Biochemist: A tyrosine on one strand lies beside lysine-rich helices in our target, a type II toxin-antitoxin RelE/ParE family toxin. The binder is a nanobody, numbered sequentially along its chain.

The target reads: MTWKVEYFKEAQDDLKKMDKSVKIRALKVIEKVSENPLPRVEGGYGKPLENYQYTKLSGYFKIRSGKFRIVYGLVRKEETMKIVVVAVRDDGTVYDIANKRINRE

The starting nanobody reads: QVQLVESGGGLVQAGDSLTLSCAASGRISSNYAMGWFRQHPGKEREFVASILLVVSDTYYADSVKGRFTISRDDVKNMVYLQMNSLKPEDTAVYYCAAGRALLLGPDLESVDYWGQGTQVTVSS

Predicted structure:
Amino acid sequence: MTWKVEYFKEAQDDLKKMDKSVKIRALKVIEKVSENPLPRVEGGYGKPLENYQYTKLSGYFKIRSGKFRIVYGLVRKEETMKIVVVAVRDDGTVYDIANKRINRE
Amino acid sequence: QVQLVESGGGLVQAGDSLTLSCAASGRISSNYAMGWFRQHPGKEREFVASILLVVSDTYYADSVKGRFTISRDDVKNMVYLQMNSLKPEDTAVYYCAAGRALLLGPDLESVDYWGQGTQVTVSS
């Protein structure tokens, strides 16, 4: 069953910056995962993130598909996949960005 | 379940403008596009315009570029088609449609929800 997809405002902005063809490929990747975004241990596609040093991303998930690096969360009660970051070709900065968007004060 | 309800159709003269509205009842994934198709008598439905809900990018059939504008109102859950410089060949039943973001082409199979249609008739 495909889950609803919602986006952080900053994730919408991430997509707005992409060329049309790149944007469409990002949306296709997200749509595929939305078919079952639950953790792998529950039979889904979800690859869990953990807390690491100063980042606190436990409970969130990563997508690595081709050049895309995407972080998302789940709202299980509403079967909703919430996109935090959509990035292209980074070397781990996506997790710092996700941390800032999720854990802001 | 999502239901789409069109309004704003009618009879107008060539050169007139008309605005179609589509109200969505229910929650539509931001990964969807909404748009408009039309059907001329005895022909298959054809793509008119679409808008991606996540980023508001718009797409148009060549036959309507420069004359039609698609827009949305997130708060009211509405999509609009502003039709300017109407021609008799624009006469058709106009259908609101919604489907996954993969609707950027003319692929009717990607449409998950259809409206009932609203008649637009343009007399010469």

Structural biologist: Every structure and outcome here is a computed prediction, untested by experiment.

Biochemist: Binder Ser30 pairs backbones with target Val5 and touches Tyr7, while binder Asn31 hydrogen-bonds to target Tyr7 and Glu31. Do p.Ser30Met and p.Asn31Ile together cost us binding?

Structural biologist: Yes, predicted binding falls, and no reliable pose emerges. Losing these small polar CDR1 residues may matter, but their effects are inseparable here.

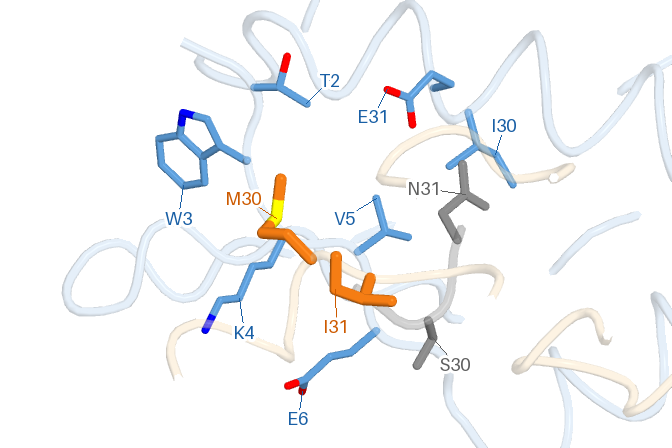
The p.Ser30Met and p.Asn31Ile variant is overlaid on the earlier pose near target Val5 and Glu31, with old side chains gray, new ones orange and target residues blue. These views use one predicted model apiece and draw its polar contacts as dashes; some don't hold up in repeat predictions, and the text doesn't count them.

Biochemist: Binder Ala33 has no persistent contact, and Leu102 rests against target Lys28. Do p.Ala33Ser and p.Leu102Ala weaken or strengthen the grip?

Structural biologist: They strengthen it in the prediction, giving a new incumbent. Neither new residue makes lasting contact, and binder Asn31 loses its bond to target Glu31, so contacts don't explain the gain.

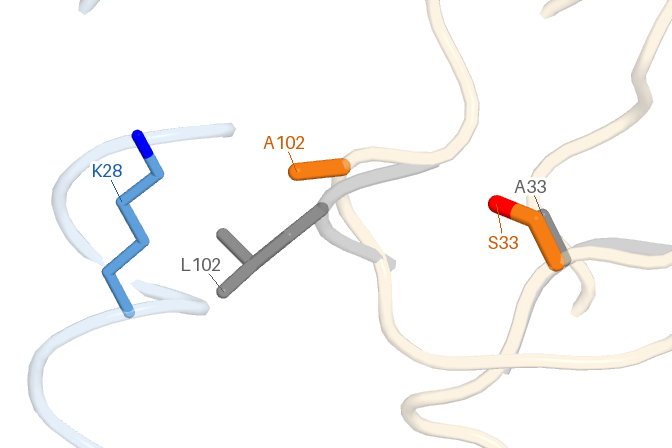
Substitutions p.Leu102Ala and p.Ala33Ser are shown with target Lys28.

Biochemist: Binder Asn31 now bonds to target Tyr7 and the Leu27 backbone, and binder Tyr59 touches target Lys20. With only p.Asn31Ala and p.Tyr59Ile, would binding stay the same?

Structural biologist: No, it is predicted to drop sharply, with no dependable pose. Alanine cannot make asparagine's side-chain hydrogen bonds, though either substitution could be responsible.

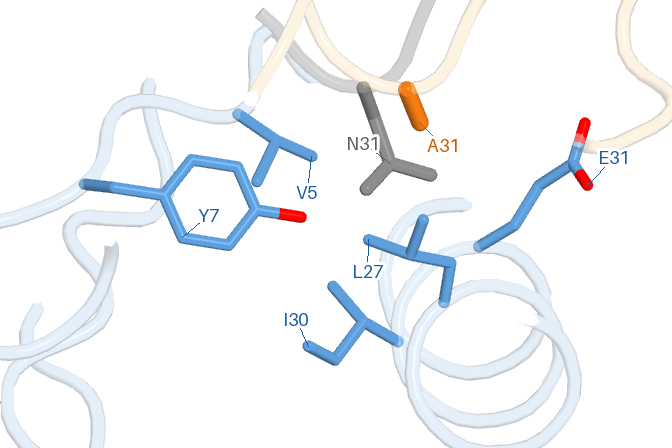
Substitution p.Asn31Ala is shown with target Val5, Tyr7 and Leu27.

Biochemist: Binder Ala101, in CDR3, currently lacks a stable contact. Is p.Ala101Gly stronger or weaker than the incumbent?

Structural biologist: Neither, it is modelled about on par. Glycine makes no lasting contact either, suggesting the methyl contributes little here. Binder Arg27 gains a salt bridge to target Glu78, but the incumbent stays.

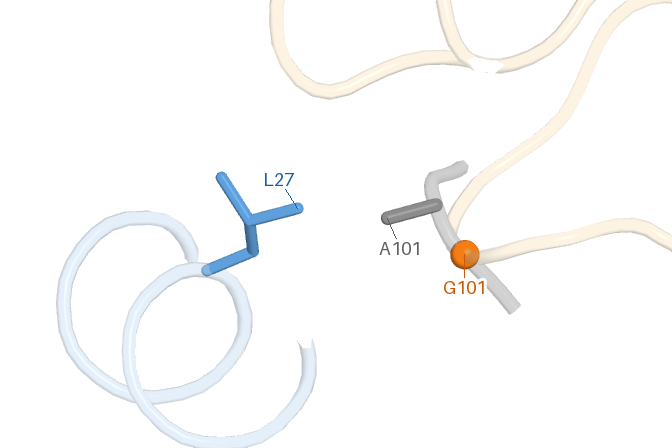
Substitution p.Ala101Gly is shown with target Leu27.

Biochemist: Binder Arg100 forms a salt bridge with target Glu31. Does p.Arg100Asp cost anything?

Structural biologist: Yes, a great deal of predicted binding. Aspartate puts a negative charge beside that glutamate, probably turning attraction into repulsion. Binder Ser30 also loses its backbone pairing with target Val5.

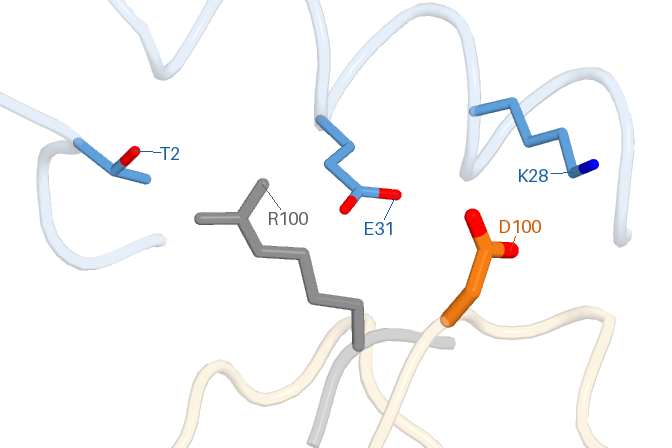
Substitution p.Arg100Asp is shown with target Lys28 and Glu31.

Biochemist: In CDR2, Asp57 forms a salt bridge with target Lys23, and Tyr59 leans on target Lys20. Do p.Asp57Asn and p.Tyr59Asn loosen or tighten the hold?

Structural biologist: Neither, the computed hold is essentially unchanged, so the incumbent remains. Asn57 hydrogen-bonds to Lys23, perhaps standing in for the salt bridge, while Asn59 only grazes Lys20.

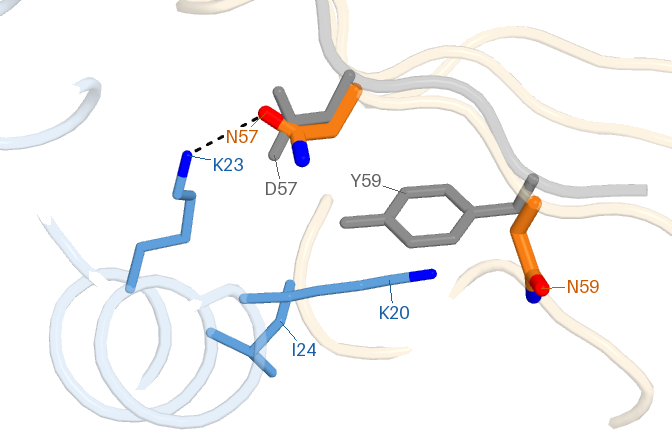
Substitutions p.Asp57Asn and p.Tyr59Asn are shown with target Lys20 and Lys23.

Biochemist: Binder Ser29 hydrogen-bonds to the backbone of target Val5. If p.Ser29Arg were the only difference, would binding be unchanged?

Structural biologist: No, it is predicted to increase, and this becomes the incumbent. Arginine touches target Thr2, bonds to Ser34 and the Trp3 backbone, and forms a salt bridge with Glu31. That reach plausibly outweighs binder Ser30 losing its backbone pairing.

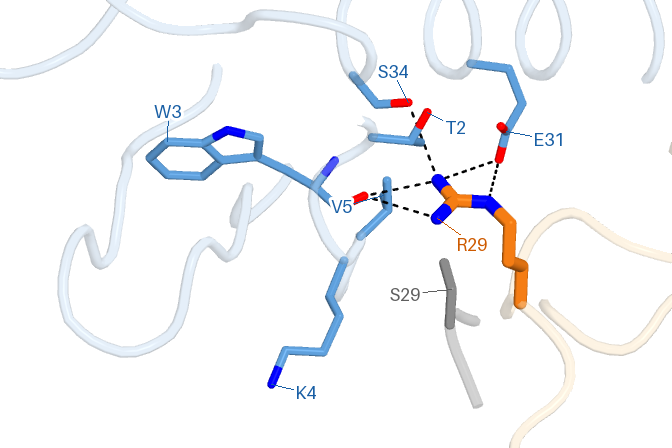
Substitution p.Ser29Arg is shown with target Thr2, Trp3, Glu31 and Ser34.

Biochemist: With binder Arg29 making those contacts, is p.Arg29Leu stronger or weaker?

Structural biologist: Much weaker, by prediction. Leucine merely lies against target Lys4, and binder Asn31 loses its bonds to target Tyr7 and Glu31. A side chain unable to hydrogen-bond seems poorly suited here.

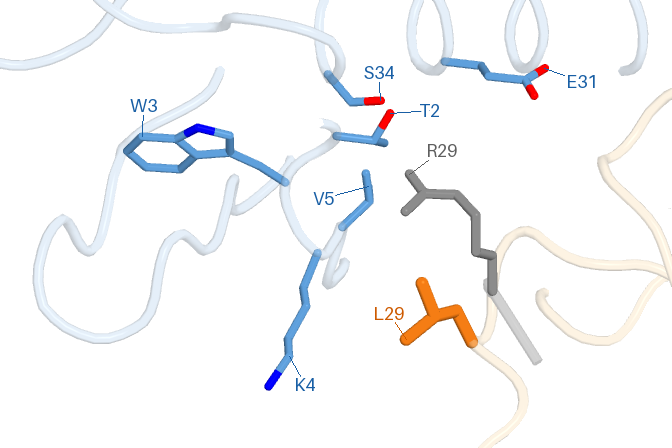
Substitution p.Arg29Leu is shown with target Trp3, Lys4 and Glu31.

Biochemist: Binder Val54 nestles among target Tyr7, Leu15 and Leu27, and binder Tyr59 meets target Lys20. Do p.Val54Leu and p.Tyr59Asp cost us binding?

Structural biologist: Yes, the predicted loss is large, and the pose becomes uncertain. Leucine may crowd that hydrophobic patch, but this trial cannot separate it from the aspartate.

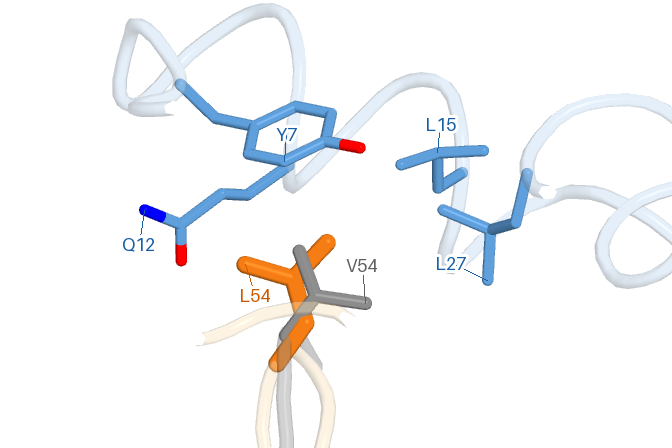
Substitution p.Val54Leu is shown with target Tyr7, Leu15 and Leu27.

Biochemist: Binder Leu104 touches target Lys20. Does p.Leu104Tyr weaken or strengthen the grip?

Structural biologist: Neither, in the model. Tyrosine reaches target Ile24 as well as Lys20, apparently adding little, and the incumbent stands.

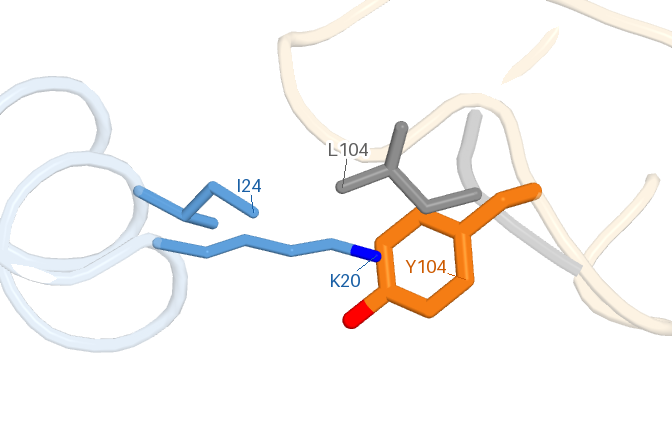
Substitution p.Leu104Tyr is shown with target Lys20 and Ile24.

Biochemist: Binder Asn31 bonds to target Tyr7 and Glu31 and touches Leu27. With p.Asn31Met alone, would binding stay the same?

Structural biologist: No, computed binding falls steeply. Methionine finds no lasting contact, and binder Arg29 loses its polar links too. This isolates position 31, suggesting its amide helps seat CDR1.

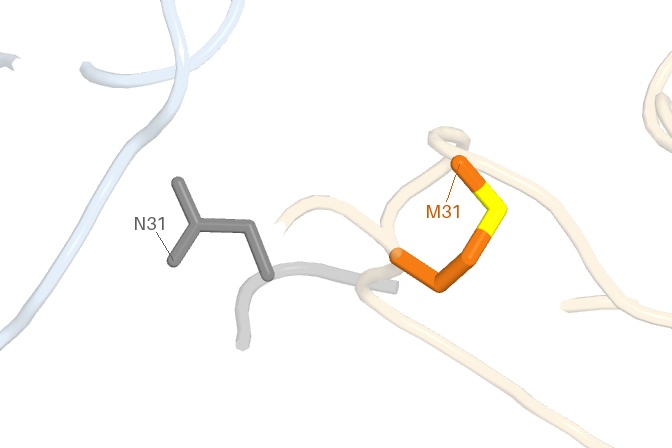
Substitution p.Asn31Met is shown with the old binder overlaid on the new pose and no target residue near enough to draw.

Biochemist: Binder Val55 contacts target Lys16, including through a backbone hydrogen bond. Is p.Val55Thr stronger or weaker?

Structural biologist: It is predicted to be about level, leaving the incumbent in place. Threonine keeps those contacts and touches target Leu15, probably because it shares valine's branched shape.

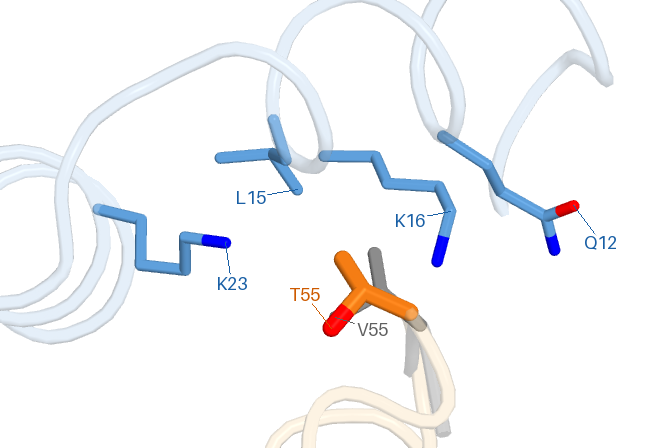
Substitution p.Val55Thr is shown with target Leu15 and Lys16.

Biochemist: Back at binder Leu104, against target Lys20, does p.Leu104Phe cost anything?

Structural biologist: No, predicted binding holds, though the incumbent stays. Phenylalanine makes no consistent contact, so this position seems peripheral.

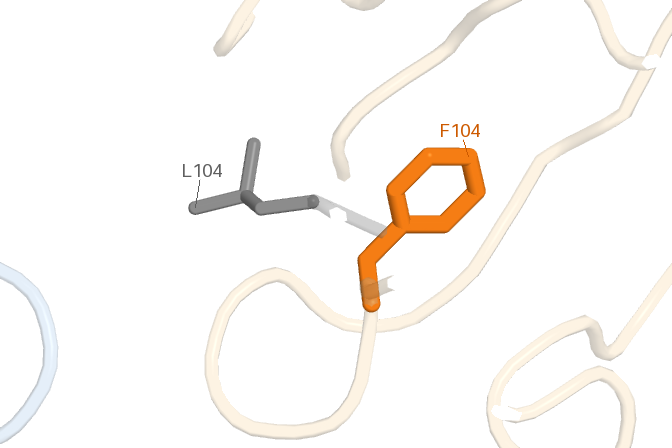
Substitution p.Leu104Phe is shown with the old binder overlaid on the new pose and no target residue within drawing range.

Biochemist: Binder Arg29 still links target Trp3, Glu31 and Ser34. Does p.Arg29Glu loosen or tighten the hold?

Structural biologist: It loosens the modelled hold greatly. Glutamate only rests on target Lys4. Binder Arg100 regains target Glu31, but binder Ser30 and Asn31 lose hydrogen bonds, which suggests a poorly seated CDR1.

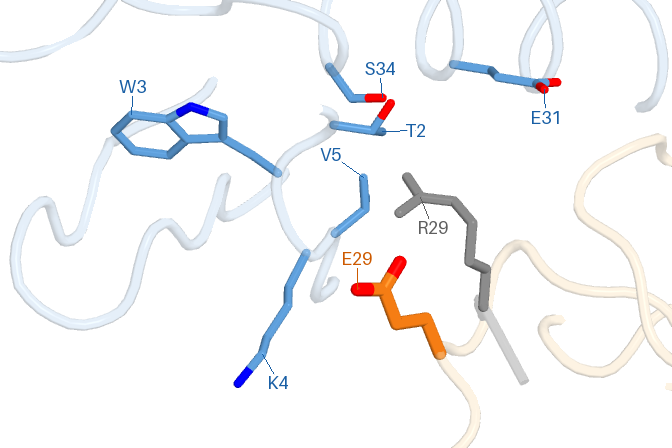
Substitution p.Arg29Glu is shown with target Lys4, Glu31 and Ser34.

Biochemist: Binder Ser30 bonds to the target's Val5 backbone, and binder Tyr59 touches target Lys20. With just p.Ser30Asn and p.Tyr59Glu, would binding be unchanged?

Structural biologist: No, it is expected to decrease. Glu59 forms a salt bridge with Lys20, but Asn30 touches target Tyr7 without the Val5 bond. That lost bond may matter more, though neither substitution is isolated.

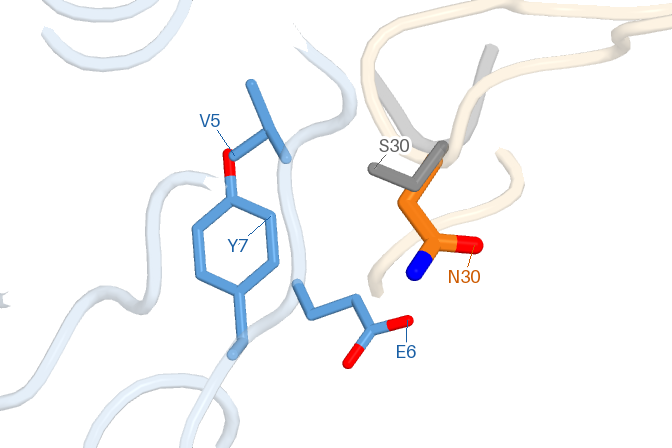
Substitution p.Ser30Asn is shown with target Val5, Glu6 and Tyr7.

Biochemist: Again starting from binder Arg29 and its links to target Trp3, Glu31 and Ser34, is p.Arg29Asp stronger or weaker?

Structural biologist: Stronger in the prediction, and it becomes the incumbent. Aspartate touches target Lys4 and bonds to the Val5 backbone. Binder Ser30 recovers its backbone pairing and bonds to target Glu6, while binder Arg27 bonds to the target's Thr2 backbone. Given glutamate's result, charge alone cannot explain this. The shorter side chain probably fits against the strand, as serine did.

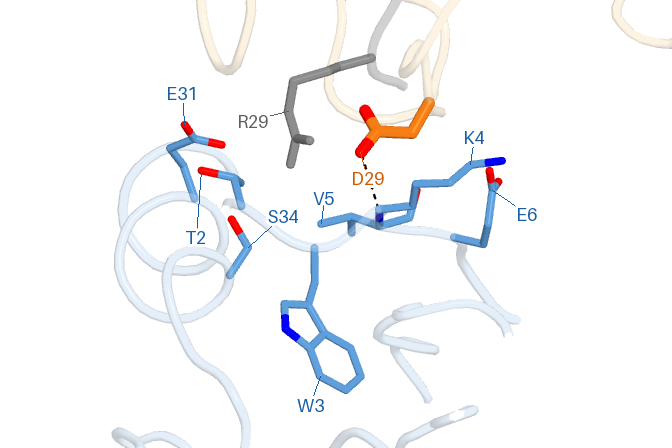
Substitution p.Arg29Asp is shown with target Lys4, Val5 and Glu6.

Biochemist: Binder Val55 lies against target Leu15 and Lys16, and binder Ala102 just brushes target Ile24. Do p.Val55Glu and p.Ala102Ile cost us binding?

Structural biologist: Yes, predicted binding drops heavily, and no trustworthy pose remains. Charge beside Leu15 or bulk at binder position 102 could each be responsible.

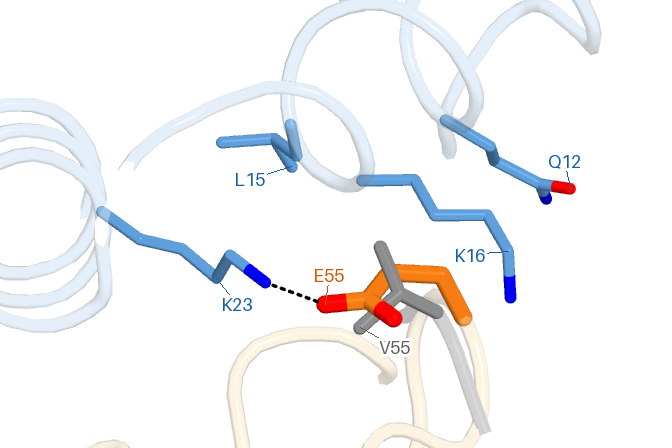
Substitution p.Val55Glu is shown with target Leu15 and Lys16.

Biochemist: Which design comes out best overall?

Structural biologist: The one carrying p.Ser29Asp, p.Ala33Ser and p.Leu102Ala. It is predicted to bind far better than the start, with a confidently modelled interface.

Its sequence is: QVQLVESGGGLVQAGDSLTLSCAASGRIDSNYSMGWFRQHPGKEREFVASILLVVSDTYYADSVKGRFTISRDDVKNMVYLQMNSLKPEDTAVYYCAAGRAALLGPDLESVDYWGQGTQVTVSS

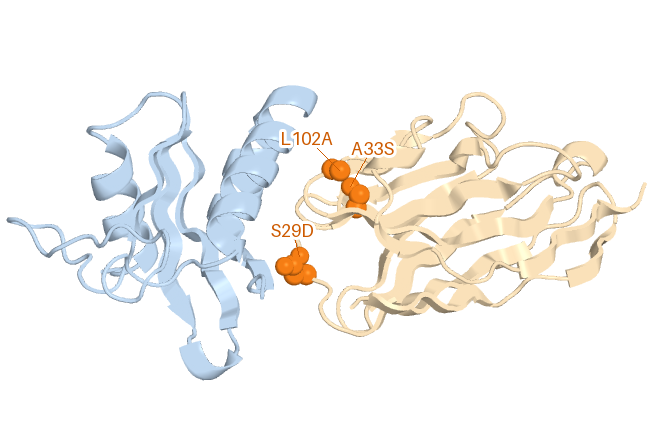
The final complex shows the target in pale blue, the binder in pale orange and side chains differing from the start as orange spheres.

Biochemist: So what does this target want from a binder?

Structural biologist: The predictions favor a polar CDR1 laid along the target strand around Val5, with Asp29 and Ser30 bonding to its backbone and Asn31 to target Tyr7. Arginine also serves at binder position 29, through different contacts. They favor binder Arg100 opposite target Glu31, and compact side chains like Val54 and Val55 against the patch around target Leu15, with threonine tolerated at 55.

In the final model, binder Leu52, Ala101 and Leu103 cover the helix spanning target Lys20 to Glu31. Binder position 104 tolerates aromatic rings, and 57 and 59 accept asparagine together. The predictions disfavor leucine or glutamate at binder position 29, aspartate at 100, and swapping Asn31 for a nonpolar residue.